User: A lone tyrosine sits in the site on this target, a STAS domain-containing protein from Leptospira, along a strand that a 72-residue minibinder pairs with.

Target: MGGLGKMNQAIMIDHESKEIQVNTIRYKLLVIEFTGIVNYETLKGTPSQLSSIFYEMEGILVLDIRKVINLNSEFVRAFTGILHVISERFARYFIITEDQKIYNWIMNYNQLRDVKPVMNFNEIGKSLELDSLIQQFEF

Starting binder: MKILSKRFKVKLIDKNGKVLELPFKGVLITDSDDDDEIDREFKKLYKLLKKFVKKLIKFFDAKGFKVFFEEE

This is the structural model for those sequences.
Amino acid sequence: MGGLGKMNQAIMIDHESKEIQVNTIRYKLLVIEFTGIVNYETLKGTPSQLSSIFYEMEGILVLDIRKVINLNSEFVRAFTGILHVISERFARYFIITEDQKIYNWIMNYNQLRDVKPVMNFNEIGKSLELDSLIQQFEF
Amino acid sequence: MKILSKRFKVKLIDKNGKVLELPFKGVLITDSDDDDEIDREFKKLYKLLKKFVKKLIKFFDAKGFKVFFEEE
């Protein structure tokens, strides 16, 4: 007996168990909103703690850096540590930035998978084919 | 399609009394109509977020912050 509504994105393995399941859980997102000054001191523990979540979670990480006020080399050095950790664990993630220099830096960062920054939640919704998502994140 | 979310807020109070807030969201996006399934999956997500928050609390407590956890 297969629980058709209980299997998230499951394609049953091998021919004894092959059932095409309707995927009822589309996405799980963890949204982290960075604010204020982000540097090595404020981030030392965060990459390690994200790693422990990563072992138990499949889903999409969203890093919103629009409210970070120190988008400079100090931020870049500290945030690179976060990107290194998440690139090893997440198949898909988003970074939200409105800063052109940071956008270009992320585009050129060679240790990330093909990750393109987005400017807002609307672009995440479009990337996931979920236009209605925009309203819930913007409020 | 249903979108469920939960906001969390960690408040940090430094030695000078300055209050800092660190908001987080967990979001579940589902096509399910089974409320029990949705509740179970959201509770799993919530449990993971609490583990993350507990580790953040330990980290900032060791640096001399008073740390409070709130959910909305």
């Amino acid at each position: 007996m297969g629980g058709l509504g209980k299997m998230n994105q499951a394609i049953m393995i091998d021919h004894e168990s092959k059932e095409i399941q309707v995927n009822t859980i589309r996405y799980k997102l963890l949204v982290i909103e960075f604010t204020g000054i982000v540097n090595y001191e404020t981030l030392k523990g965060t990459p390690s703690q994200l790693s422990s979540i990563f072992y138990e979670m499949e889903g999409i990480l969203v890093l919103d850096i629009r409210k970070v006020i120190n988008l400079n080399s100090e931020f870049v050095r500290a945030f690179t540590g976060i990107l290194h950790v998440i690139s090893e664990r997440f198949a898909r993630y988003f970074i939200i930035t409105e800063d052109q220099k940071i956008y270009n830096w992320i585009m050129n960062y060679n240790q990330l998978r093909d990750v393109k920054p987005v400017m807002n939640f609307n672009e995440i919704g479009k990337s996931l084919e979920l236009d209605s998502l925009i309203q819930q994140f913007e409020f | 399609m249903k979108i469920l979310s939960k906001r969390f807020k960690v408040k940090l109070i430094d030695k000078n009394g300055k209050v800092l807030e660190l908001p987080f969201k967990g979001v579940l996006i589902t096509d399910s109509d089974d409320d029990d399934e949705i509740d179970r999956e959201f509770k799993k997500l919530y449990k993971l977020l609490k583990k993350f928050v507990k580790k953040l609390i330990k980290f900032f407590d060791a640096k001399g912050f008073k740390v409070f956890f709130e959910e909305e």

How does the binder sit?

Reply: Its second strand runs along the target's Y27, L29 and V31, while its helix covers the target's L50 and I53. All structures and outcomes here come from comparing computed models, with nothing measured. Each variant is judged against the reference, the best design so far.

User: Binder K25, on that strand, makes a backbone hydrogen bond with target V31. Is K25Q predicted to be good or bad for binding?

Reply: Good, and it becomes the reference. Glutamine keeps that bond, adds one to the backbone of target F137 and rests against F139, probably securing the target's tail. The pose shifts: binder E21 gains a hydrogen bond to target T35, while binder R7 loses its salt bridge with target E33.

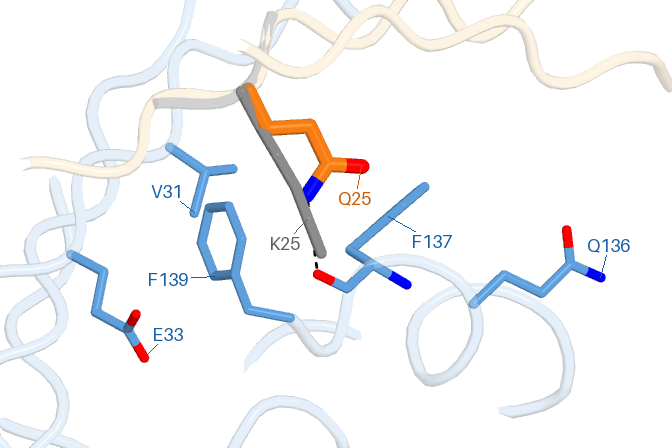
K25Q near target V31, F137 and F139, with the old side chain gray, the new one orange and target residues blue. Throughout, dashed lines are the polar contacts of just the one model drawn; the description keeps to bonds found in a majority of the models.

User: K55, on the binder's helix, leans on target I53. What does K55Y do to predicted binding?

Reply: It weakens it. Tyrosine finds no lasting contact, the pose moves, and binder F59 leaves target Q49. The ring may be too bulky here.

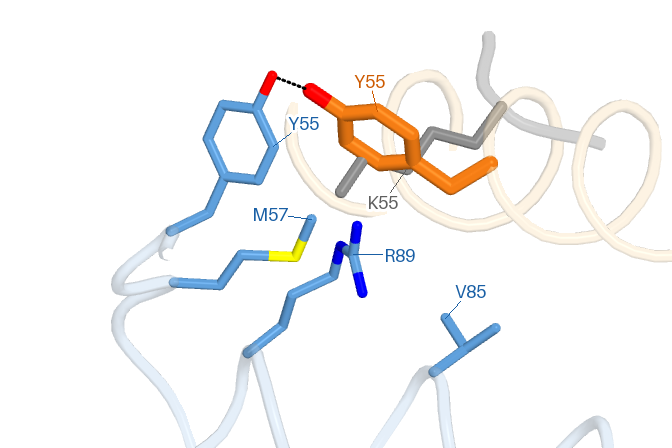
K55Y near target M57, V85 and R89, with the old binder overlaid on the new pose.

User: Binder loop residue D31 bonds backbone to backbone with target T24 and touches R26. Is D31N likely to harm binding?

Reply: Yes, likely very harmful: no reliable pose emerges. Asparagine has almost the same shape, so the negative charge beside the target's arginine probably matters.

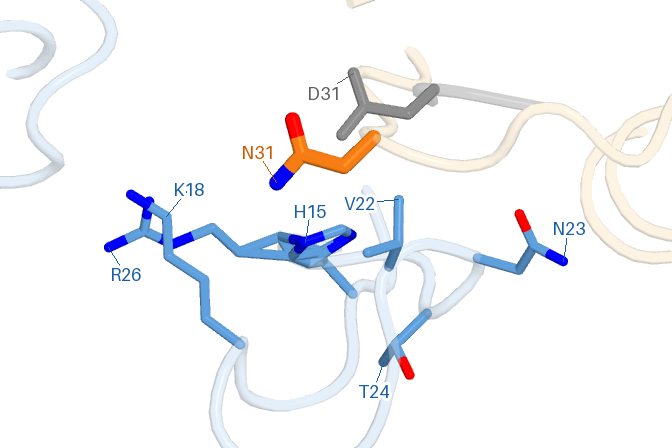
D31N near target N23, T24 and R26.

User: L28, on the binder's pairing strand, lies against target I25 and K28. Good or bad in the predictions: L28T?

Reply: Very bad, with no dependable placement for the binder. Short, polar threonine presumably cannot cover the isoleucine and the lysine's greasy stem as leucine does.

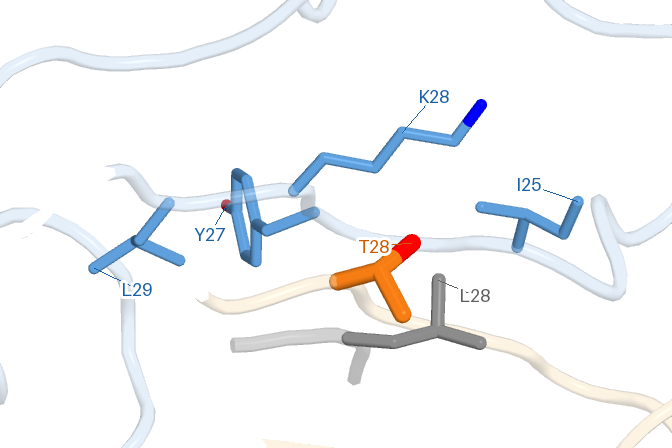
L28T overlaid on the earlier pose, near target I25 and K28.

User: Binder helix residue L56 has no consistent target contact. What is L56R expected to do to binding?

Reply: Weaken it greatly, leaving the pose uncertain. Lost contacts don't explain this, though a charge here might disturb the binder's own packing.

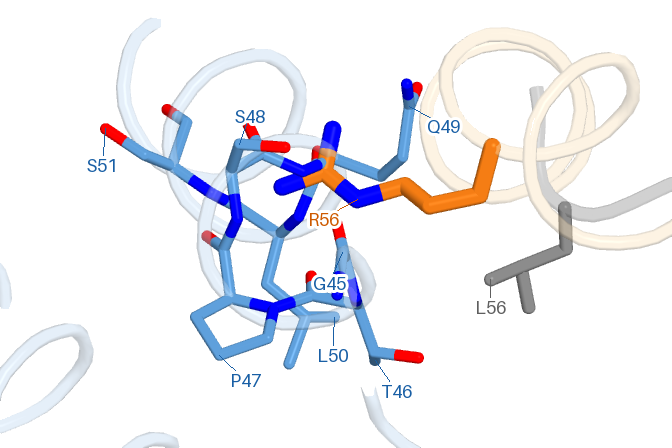
L56R overlaid on the earlier pose, near target T46, Q49 and L50.

User: Binder strand residue I29 makes backbone bonds with target R26 and Y27 and nestles against Y27, L130 and F137. Is I29Y likely to hurt binding?

Reply: Yes, likely severely. The model cannot place the binder with confidence. This hydrophobic pocket seems to fit isoleucine but lack room for a long ring with a polar tip.

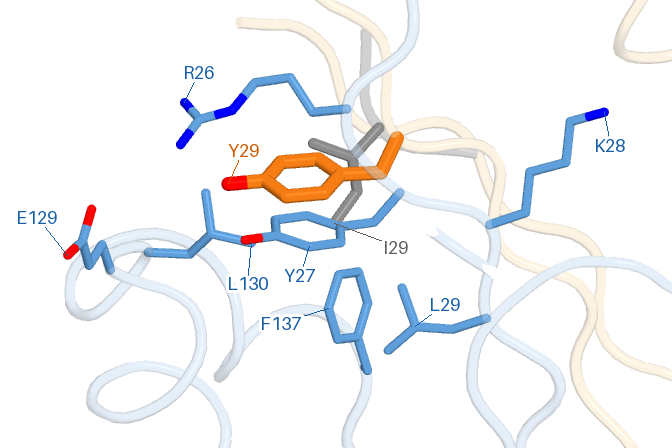
I29Y overlaid on the earlier pose, near target Y27, L130 and F137.

User: R7, on the binder's first strand, hydrogen-bonds to the backbone of target Q136 and E138. Is R7E computed to be good or bad?

Reply: Very bad; no convincing complex forms. Glutamate cannot donate those bonds, and the target's acidic tail probably repels it.

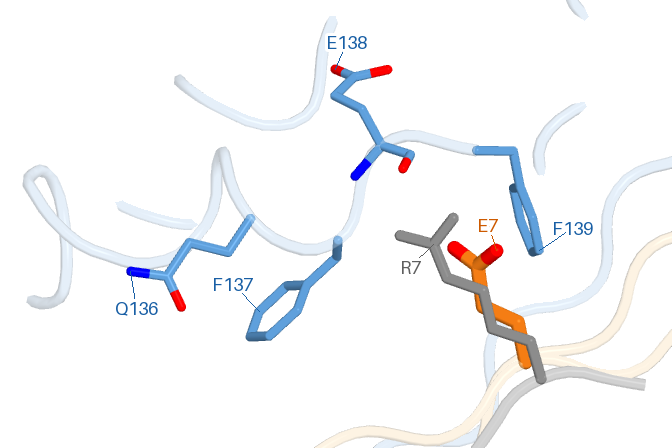
R7E overlaid on the earlier pose, near target Q136 and E138.

User: L49, in the binder's helix, only grazes target L30. What does L49A do to modelled binding?

Reply: It weakens it. The pose shifts, bringing binder A49 and F24 against target L30 and restoring binder R7's salt bridge. However, binder E21 loses target T35, D31 loses target R26, and K51 loses its salt bridge with target E56. Leucine's bulk may keep the helix properly seated.

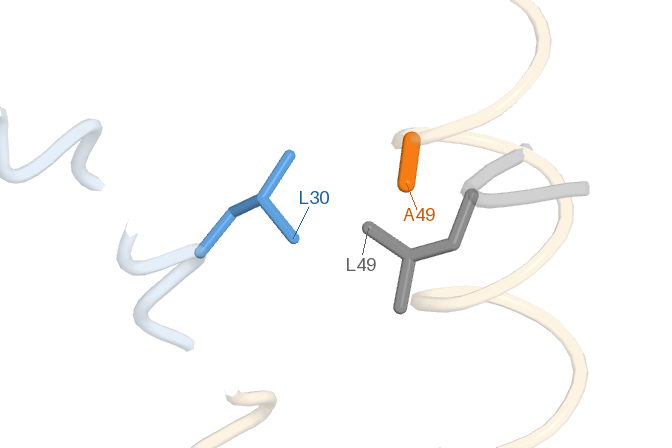
L49A beside target L30.

User: Binder helix residue F60 brushes target T42 and T46. Is F60M likely to be harmful?

Reply: Yes, binding is predicted to fall. Methionine holds no regular contact, and in the shifted pose binder K55 leaves target I53, although binder R7 and F52 gain contacts. The rigid ring may brace this end of the helix.

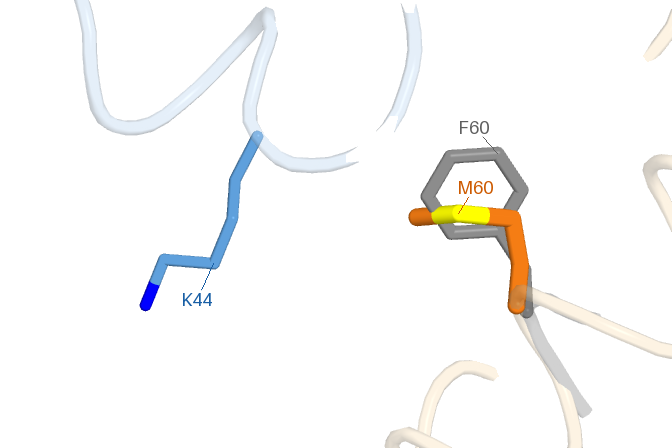
F60M near target K44, with the old binder overlaid on the new pose.

User: Binder strand residue V27 pairs with the backbone of target L29 and touches L29 and F137. Good or bad for predicted binding: V27I?

Reply: Good, so it joins K25Q in the reference. Isoleucine keeps the same partners, and binder E21 now pairs backbone to backbone with target T35. The extra carbon probably fills the hydrophobic space better while keeping the branched shape that suits strands.

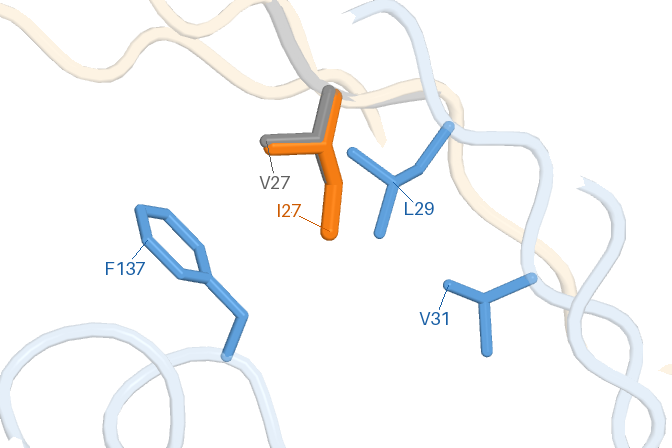
V27I near target L29, V31 and F137.

User: L45, on the binder's helix, rests on target M57. What should L45H do to binding, going by the model?

Reply: Weaken it sharply, with no trustworthy pose left. A polar ring is probably a poor replacement for leucine against methionine.

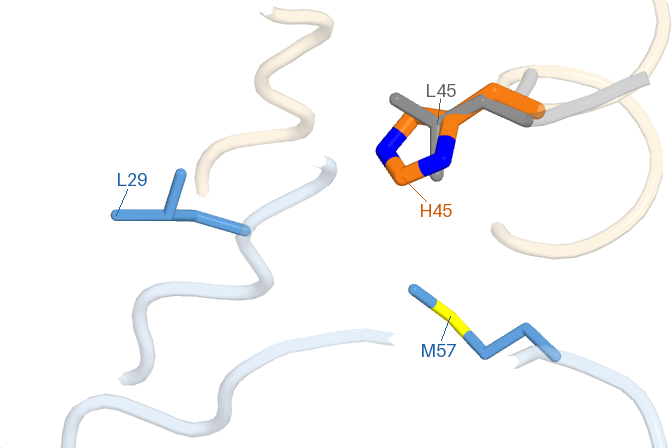
L45H overlaid on the earlier pose, near target L29 and M57.

User: Binder helix residue F52 sits among target I32, Q49, L50 and I53. Is F52W likely to harm binding?

Reply: Yes, likely by a lot, and the binder's position becomes unclear. Tryptophan's broad double ring may not fit between the target's strand and helix.

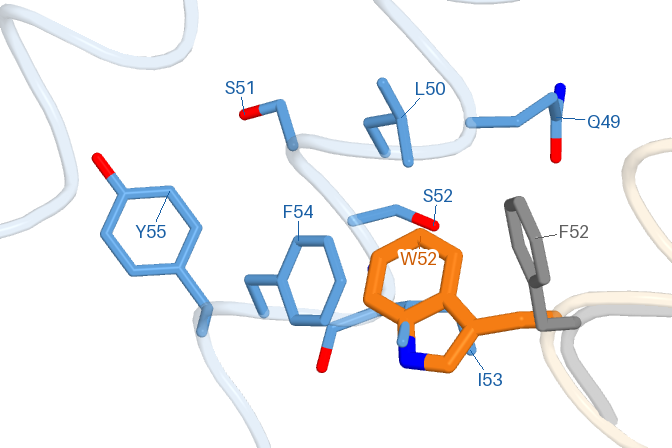
F52W overlaid on the earlier pose, near target Q49, L50 and I53.

User: Binder strand residue P23 has a backbone bond with target E33 and touches E33 and F139. Is P23T predicted to be good or bad?

Reply: Very good, and it is carried into the reference. Threonine keeps only the backbone bond, but binder K18 now reaches target I37, and binder L20 meets target F34 and I37. That apparently outweighs binder Q25 losing its bond to target F137 and binder F52 leaving target I32. Removing proline probably lets the strand lie along more of the target.

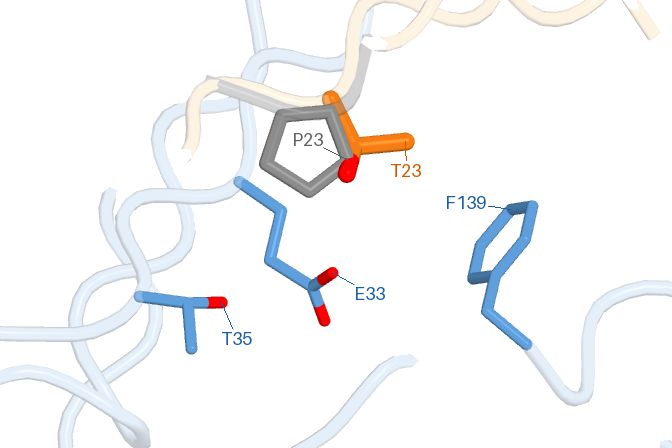
P23T near target E33, T35 and F139.

User: The binder's E41, in its helix, touches target I25. What does E41D do to predicted binding?

Reply: Nothing notable, so the reference stays. Aspartate still reaches I25, and nearby contacts are both gained and lost. Side-chain length seems to matter little here.

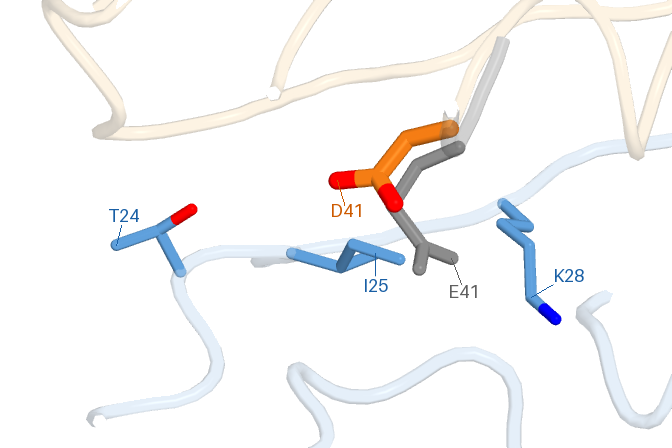
E41D near target T24, I25 and K28.

User: Binder F52 now lies on target L50 and I53. Is F52R likely to be harmful?

Reply: No, likely neutral, and it is not kept. Arginine gives up L50, retains I53 and forms a salt bridge with target E56, which may offset the loss. Unlike tryptophan, it can bend toward the surface.

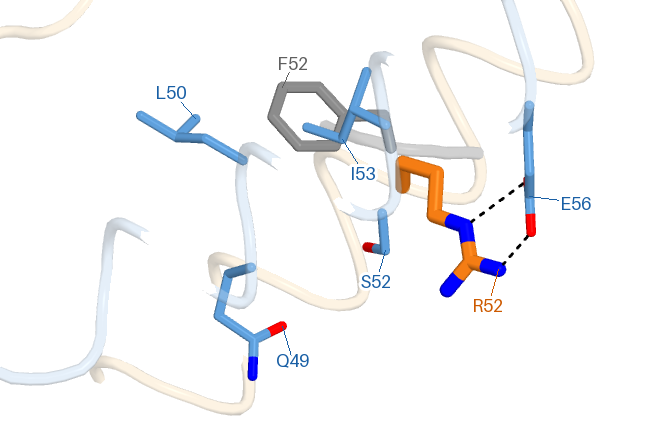
F52R near target L50, I53 and E56.

User: Binder K55 now just skims target S52. Good or bad for modelled binding: K55T?

Reply: Neither, and the reference stands. Threonine lightly touches target Q49 instead. This peripheral position seems to accept a small polar residue more readily than tyrosine's ring.

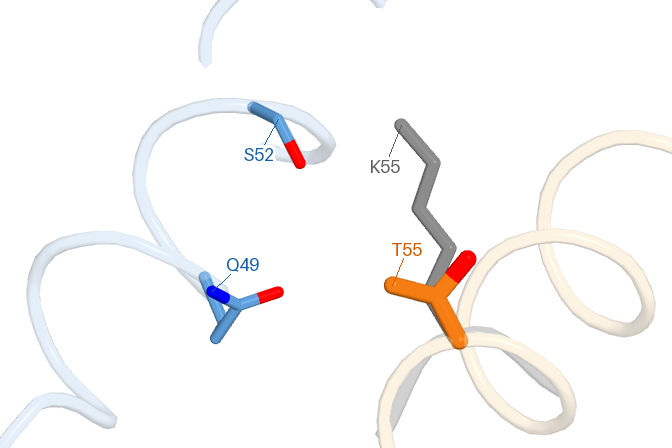
K55T near target Q49 and S52.

User: Which design comes out best?

Reply: The one carrying P23T+K25Q+V27I, which has a confidently modelled interface and is predicted to bind far better than the start.

Final binder: MKILSKRFKVKLIDKNGKVLELTFQGILITDSDDDDEIDREFKKLYKLLKKFVKKLIKFFDAKGFKVFFEEE

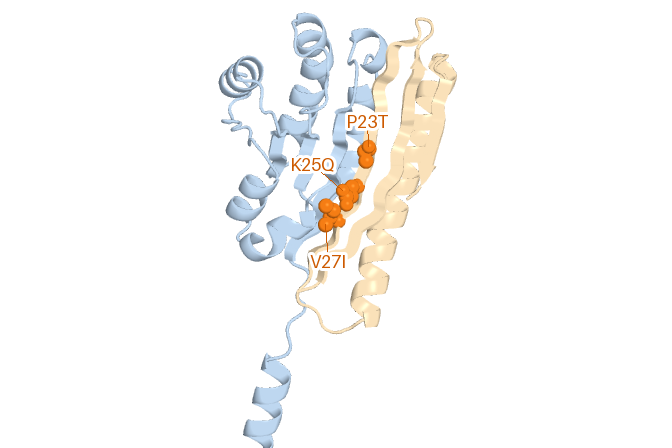
The final complex, with the target pale blue, the binder pale orange and the changed side chains as orange spheres.

User: What does this target want from a binder?

Reply: The predictions favor a long strand paired with the target's backbone from T24 to I37, and all the retained swaps lie there. On the binder, they favor threonine over proline at 23, glutamine at 25 by the target's tail, and aliphatic side chains at 27, 28 and 29 against the target's F137, I25 and Y27, respectively. They also favor an acid at 31 beside target R26 and arginine at 7.

On the binder's helix, they favor keeping L45, L49, L56 and F60, even where direct contact is light. Position 52 takes phenylalanine or arginine, while 41 tolerates aspartate and 55 threonine. The swaps to avoid are larger rings at 29, 52 or 55, polar replacements for the leucines at 28, 45 or 56, and removing or reversing the charges at 31 and 7, respectively.